Client: What surface of the target does the binder cover?

Consultant: The target is a PAS domain-containing protein from an uncultured Clostridium species, and the site spans several beta strands, their neighbouring loops and the N-terminus. Every structure and binding outcome here comes from computation, with nothing measured.

Client: The target sequence is: MPLAFCVIELVFDEKGHGVDFVFRYCNEMMADVEGIPISEMINRSFYEVFENGDKKWLVTYADVALNGNKHTLTDYSPEINKHLTIYCYQPIPGYCACILIPK

The starting minibinder, 74 residues long, is: MITKLELEKFELKEEPKARLKEWKEIFKEKVIDYFKENGLSEEDIEKIFDKIFEKAIEAFDEIIEEIFKKKEKQ

Modelled complex:
């Protein structure tokens, strides 16, 4: 079974505050898990992709991207009707890499 | 609140390839137990992970090169 994987970049406002993320890479399984084609995710912000979606994890992703902390999250994907374990790691400062494993 | 000033205090003291290698090994450790619990052999797990990670690394190489070009030019 392939893994869902993405890399997101922290976006700052004009005052230097982190306010959003942009998808810089998504594999095919990531699109399946979210129910959104890759072409509609790449270079799009979280607020554009998930207009009314739950964004509760944005602070956690920002902690990964800025401070280099590792996080493990659990969420639910209605598209595949499965819970997800999400592992987050900082590949370079300003970015968060996520692997999503269905349970 | 996370600020751009906090990001600018980071220094890339290690070669980006070393960060990517560390990233690969960390994620590999997370997936091995998952796939074993689903009945796959370690050899099959290695093949699947290496294929997925190879594609991710290729895409990420472009991001890393852009960041290094930006820092050199600016």
């Amino acid at each position: 079974m392939p893994l869902a994987f993405c890399v997101i970049e922290l976006v700052f406002d004009e005052k230097g505050h982190g306010v959003d993320f942009v998808f810089r890479y998504c594999n095919e399984m990531m699109a399946d898990v979210e129910g959104i084609p890759i072409s509609e995710m790449i270079n799009r912000s979280f607020y554009e992709v998930f207009e009314n979606g739950d964004k509760k994890w944005l602070v956690t992703y920002a902690d990964v991207a800025l401070n280099g902390n590792k996080h493990t999250l659990t969420d639910y994907s209605p598209e595949i009707n499965k819970h997800l374990t999400i592992y987050c790691y900082q590949p370079i400062p300003g970015y968060c890499a996520c692997i999503l494993i269905p349970k | 609140m996370i600020t751009k000033l906090e990001l600018e205090k980071f220094e890339l003291k290690e070669e980006p390839k070393a960060r990517l290698k560390e990233w690969k090994e960390i994620f590999k450790e997370k997936v091995i137990d998952y796939f074993k619990e689903n009945g796959l052999s370690e050899e099959d797990i290695e093949k699947i992970f290496d294929k997925i990670f190879e594609k991710a690394i290729e895409a990420f190489d472009e991001i890393i090169e852009e960041i290094f070009k930006k820092k050199e030019k600016q």

What does E22→P/F35→G do in the binder's first helix?

Consultant: It gives a predicted loss. Neither this design nor the start has a reliable pose, so contacts cannot explain it, though proline and glycine both tend to destabilize helices.

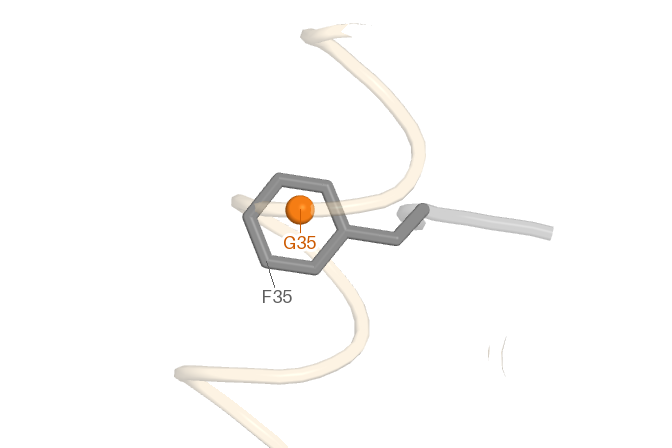
F35→G, with the old binder overlaid on the new pose and no target residue near enough to draw; close-ups show old side chains gray, new ones orange and target residues blue. Here and below, any dashes link polar atoms that lie close in one sampled model; a bond that most other predictions lack is treated as absent in the text.

Client: And K4→A/I52→P, one in each helix?

Consultant: Predicted affinity is lower, again without a trustworthy pose. Proline lacks the backbone hydrogen a helix needs and may distort the second one.

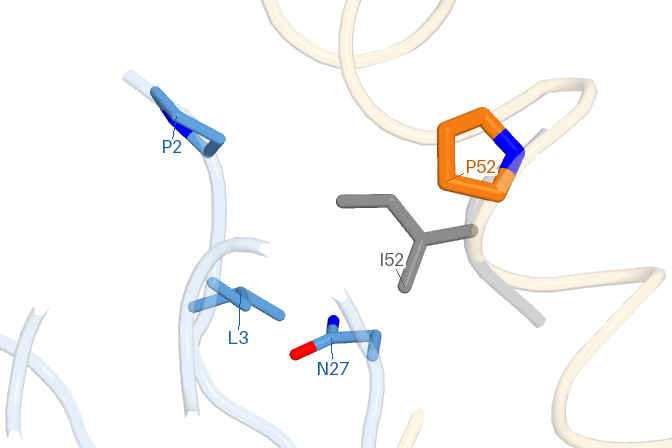
I52→P near target P2, L3 and N27.

Client: What about W23→M/V31→A in the first helix?

Consultant: That brings a predicted gain, and a defined pose appears. Binder M23 rests against target F5 and Y89, while A31 grazes target L3 and I101. Smaller side chains may let the helix settle onto the strands, though neither substitution can take sole credit. This becomes the parent sequence, the baseline for comparison.

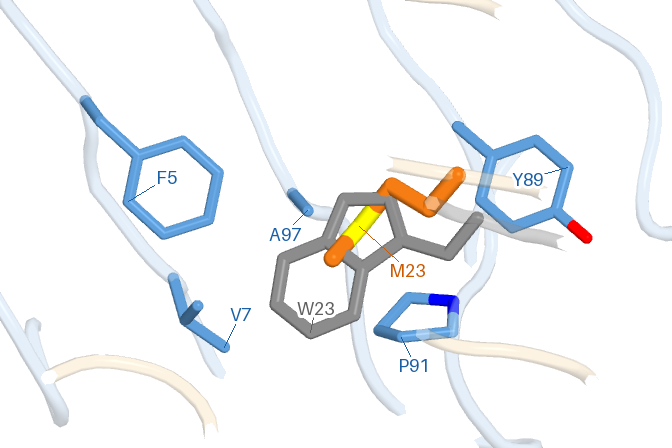
W23→M among target F5, V7, Y89, P91 and A97.

Client: How does M23→Y/K30→V fare?

Consultant: The predicted loss is large, and the pose becomes uncertain. Tyrosine may be too bulky where methionine meets target F5 and Y89, and valine lacks the long chain that K30 lays against target Y87.

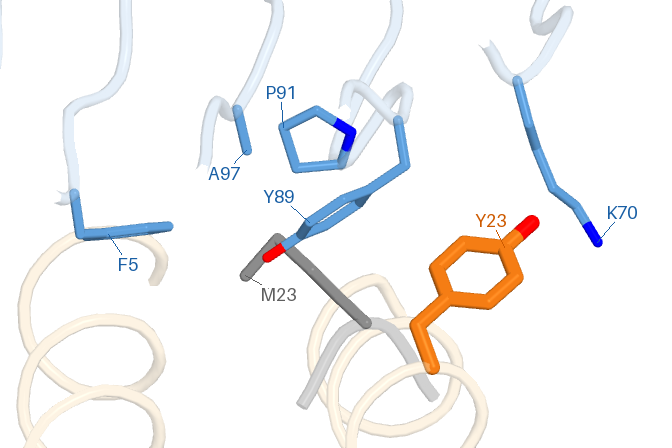
M23→Y beside target F5, K70, Y89, P91 and A97.

Client: And K4→R/A31→E?

Consultant: Predicted affinity is much lower, with no dependable pose. In the parent sequence, K4 touches target F12 and A31 lies near target L3 and I101. Arginine is a conservative replacement, so I suspect the glutamate, a charge beside hydrophobic side chains.

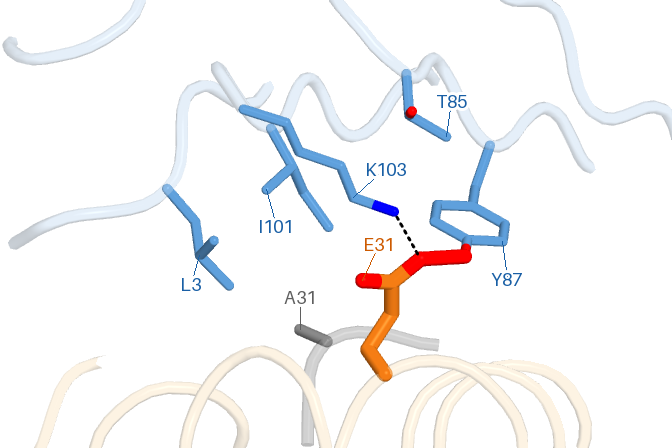
A31→E near target L3, Y87 and I101.

Client: What happens with E22→W/F53→T?

Consultant: A large predicted loss, with the placement unresolved. E22 both hydrogen-bonds to target Y89 and leans on it, and tryptophan cannot accept that kind of bond. F53 only brushes target F5, but threonine there might weaken the binder's second helix.

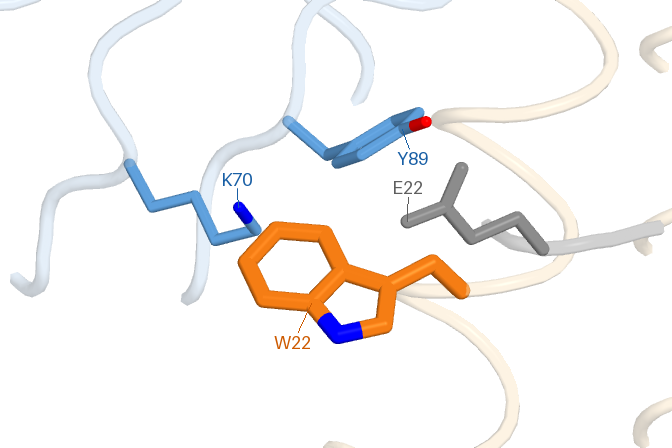
E22→W, overlaid on the earlier pose, with target K70 and Y89.

Client: What about F53→M/A56→E, both in the second helix?

Consultant: Predicted affinity falls, and the pose is unreliable. The parent sequence sets A56 against target F5, which F53 also skims. Covering that ring with a charged glutamate could be costly, although the two effects are not separated.

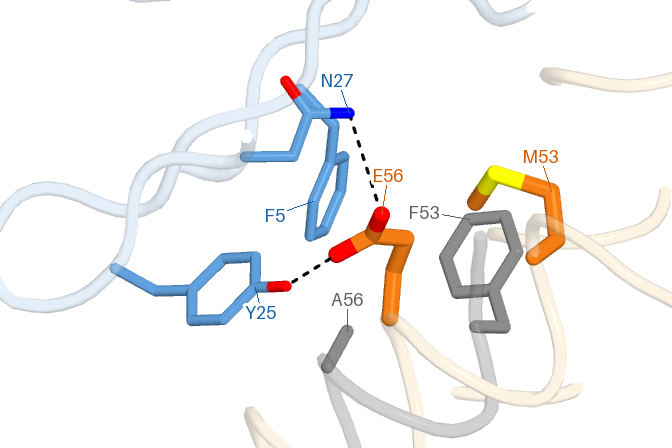
A56→E and F53→M near target F5, Y25 and N27.

Client: And L7→I/A56→F?

Consultant: Predicted affinity is about the same. In the first helix, I7 keeps the contact with target G94 and trades P93 for F12. F56 reaches beyond target F5 to V7 and Y25, but binder F60 leaves V7 and binder I63 leaves Y95. The gains and losses may cancel, and the parent sequence stays.

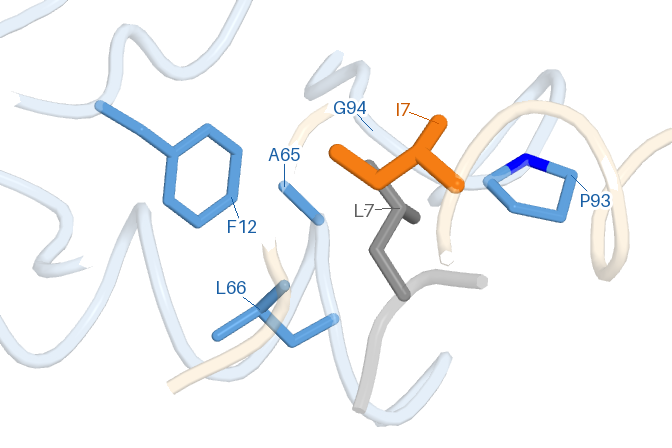
L7→I with target F12, P93 and G94.

Client: How about K30→R/F53→M?

Consultant: There is essentially no predicted change, so neither is kept. R30 lies on target Y87 as lysine does, and M53 still just grazes target F5. This tolerance of M53 points to A56→E as the likelier cause of the earlier loss.

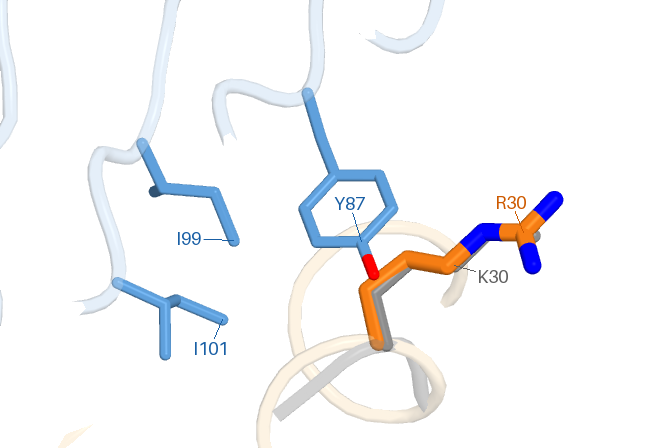
K30→R beside target Y87, I99 and I101.

Client: What does M1→L/R19→F do?

Consultant: It causes a large predicted loss and leaves no clear pose. Binder M1, in the terminal loop, has no steady target contact. R19, on the first helix, rests on target P91 and hydrogen-bonds to Q90 and to the backbone of Q90 and P91. Phenylalanine's side chain cannot make those bonds, which probably matters more.

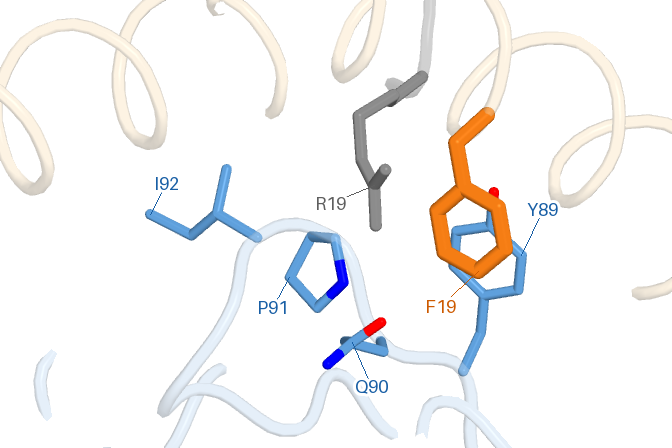
R19→F, overlaid on the earlier pose, with target Y89, Q90, P91 and I92.

Client: And I2→T/F27→Y?

Consultant: Predicted affinity drops sharply, and the placement is doubtful. F27, on the first helix, nestles among target F5, Y87, C88, Y89, A97, C98 and I99, where an added hydroxyl may find neither room nor a partner. The design also replaces loop residue I2, which touches target L66.

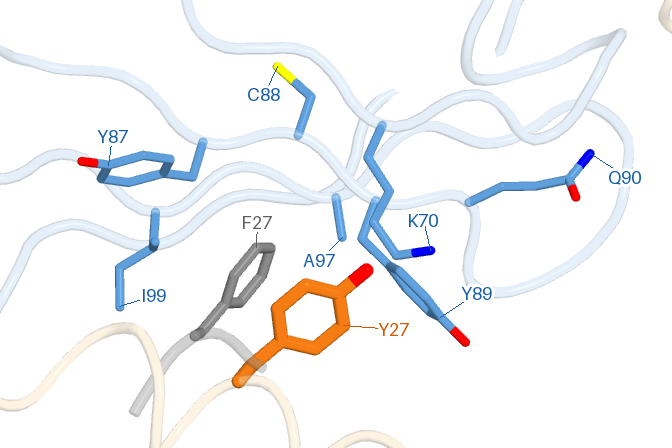
F27→Y, overlaid on the earlier pose, among target Y87, C88, Y89, A97 and I99.

Client: What about M23→E/A31→M?

Consultant: The result is a large predicted loss, without a credible pose. Glutamate would put a charge against target F5 and Y89, while methionine may crowd the space near target L3 and I101. Either could be responsible.

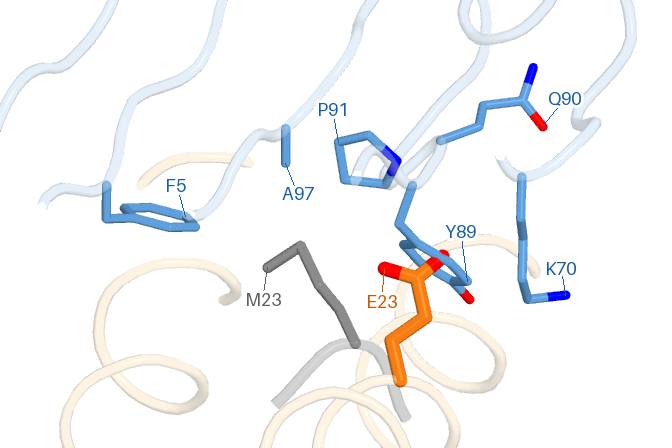
M23→E, overlaid on the earlier pose, near target F5, Y89 and P91.

Client: How does F27→V/F35→D turn out?

Consultant: Predicted affinity is far lower, and no pose stands out. Valine probably underfills the site that F27 occupies on the strands, and aspartate replaces a ring that covers target M1 and L3. Two hydrophobic contacts are given up together.

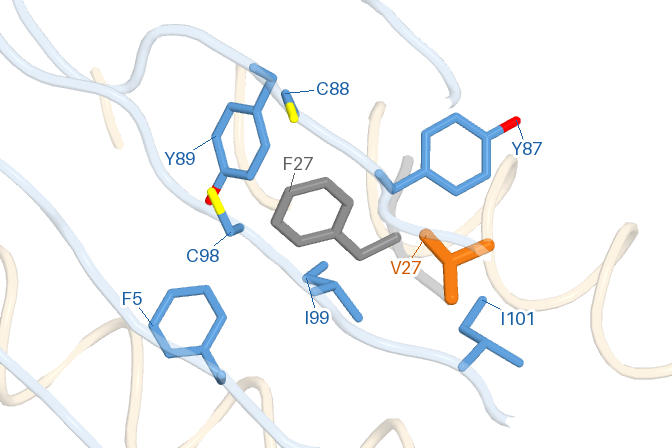
F27→V among target F5, Y87, Y89 and I99.

Client: And R19→F/I26→Y?

Consultant: That is a predicted loss, with an uncertain pose. The arginine's hydrogen bonds to target Q90 and P91 go again, and tyrosine may fit poorly where I26 meets target K70 and Y89. Both designs containing F19 lose, which suggests the arginine matters.

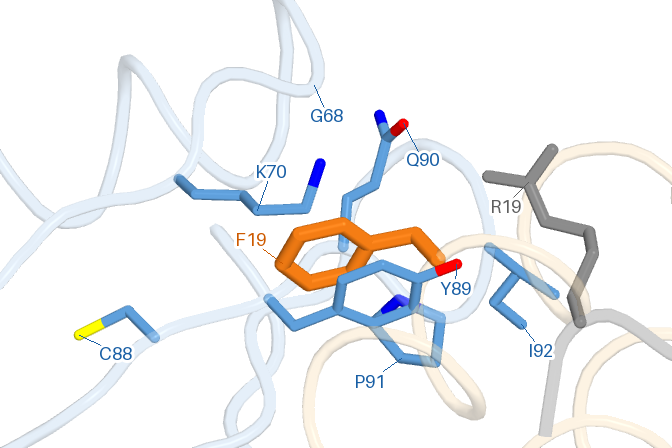
R19→F, overlaid on the earlier pose, near target K70, Y89, Q90 and P91.

Client: What happens with K30→E/A31→N?

Consultant: A large predicted loss follows, and the pose is no longer reliable. The side chain on target Y87 becomes shorter and negative, while a polar amide replaces the methyl near target L3 and I101. Both plausibly suit this patch less well.

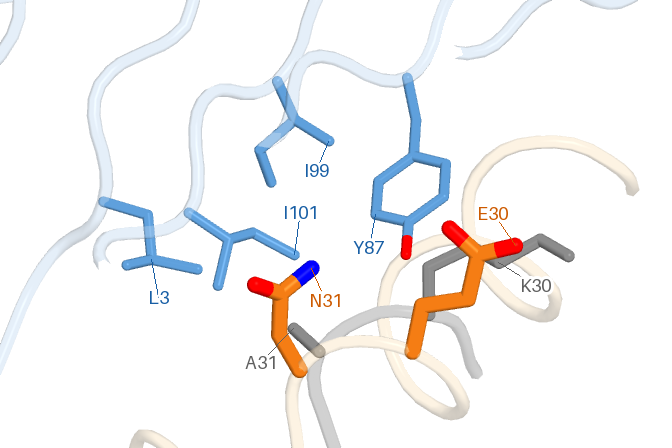
A31→N and K30→E, overlaid on the earlier pose, with target L3, Y87, I99 and I101.

Client: What about I26→D/A59→V, one in each helix?

Consultant: Predicted affinity is higher, making this the new parent sequence. D26 trades packing against target K70 and Y89 for a salt bridge to K70. V59 keeps alanine's contact with target Y25 and adds V7, perhaps filling the space better.

Elsewhere, binder R19 gains contact with target Y89, K30 a backbone hydrogen bond with Y87, and I48 contact with P2. Binder F27 loses target F5 and A97, and Y34 loses P102. With so much shifting, the credit cannot be assigned to one substitution.

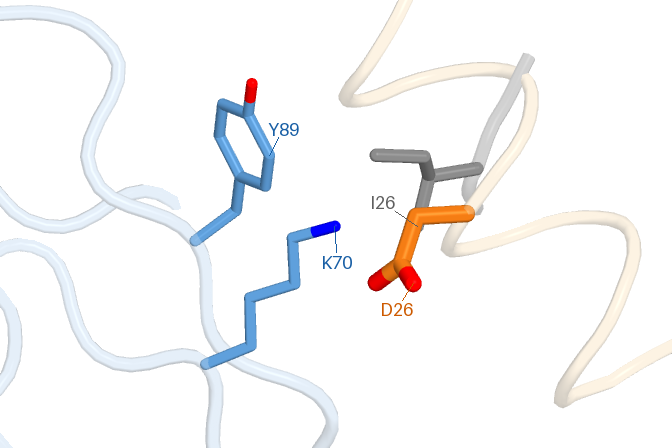
I26→D with target K70 and Y89.

Client: And P16→A/D26→I?

Consultant: The predicted gain is large, and this becomes the parent sequence. P16 has no steady target contact, whereas A16 lightly touches target P91 and I92 and may make the first helix more regular. I26 again sits against target K70 and Y89, and F27 regains target A97. The salt bridges from binder D26 and E22 to K70 both disappear, so they seem dispensable, though the effects of A16 and I26 remain entangled.

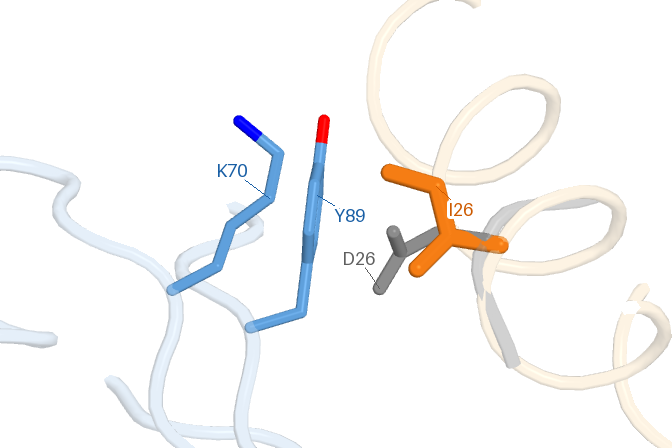
D26→I with target K70 and Y89.

Client: What does Y34→N/I67→P do?

Consultant: Predicted affinity is much lower, with no convincing pose. Asparagine removes the ring that Y34, on the first helix, lays over target I101. I67 only skims target I92 and Y95, but proline could disrupt the second helix.

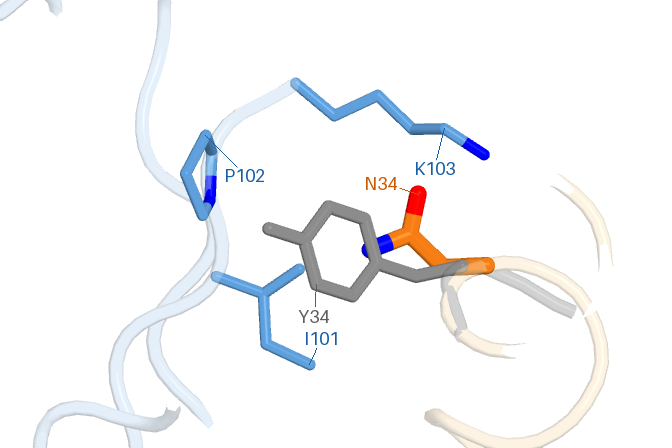
Y34→N, overlaid on the earlier pose, near target I101, P102 and K103.

Client: Which design is best overall?

Consultant: The one carrying P16→A/W23→M/V31→A/A59→V, with I26 restored. It has a confidently modelled interface and far higher predicted affinity than the start.

Its sequence is: MITKLELEKFELKEEAKARLKEMKEIFKEKAIDYFKENGLSEEDIEKIFDKIFEKAIEVFDEIIEEIFKKKEKQ

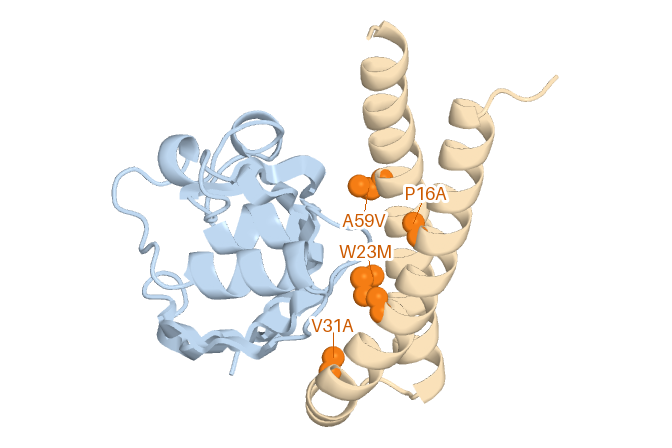
The final complex, with the target pale blue, the binder pale orange and side chains that differ from the start as orange spheres.

Client: So what does this target want from a binder?

Consultant: The predictions favor two intact helices presenting a mostly hydrophobic face. On the first, F27 is central, covering target Y87 to Y89 and A97 to I99. Flexible M23 and branched I26 sit against target Y89, a long lysine or arginine at 30 lies on Y87, and aromatic Y34 and F35 cover I101 and L3. Alanine suits binder positions 16 and 31. Hydrogen bonds come from R19, to target Y89 through P91, and from E22, to Y89.

On the second helix, I48, F49 and I52 cover the target's N-terminal stretch, A56 meets F5, and V59, F60 and I63 extend across V7, Y25 and Y95.

Since substitutions come in pairs, individual preferences are inferences. The predictions argue against proline within the helices, negative charge at binder positions 23, 30, 31, 35 or 56, large aromatics at 19, 22 or 23, larger side chains at 31, and either shrinking F27 or adding a hydroxyl to it.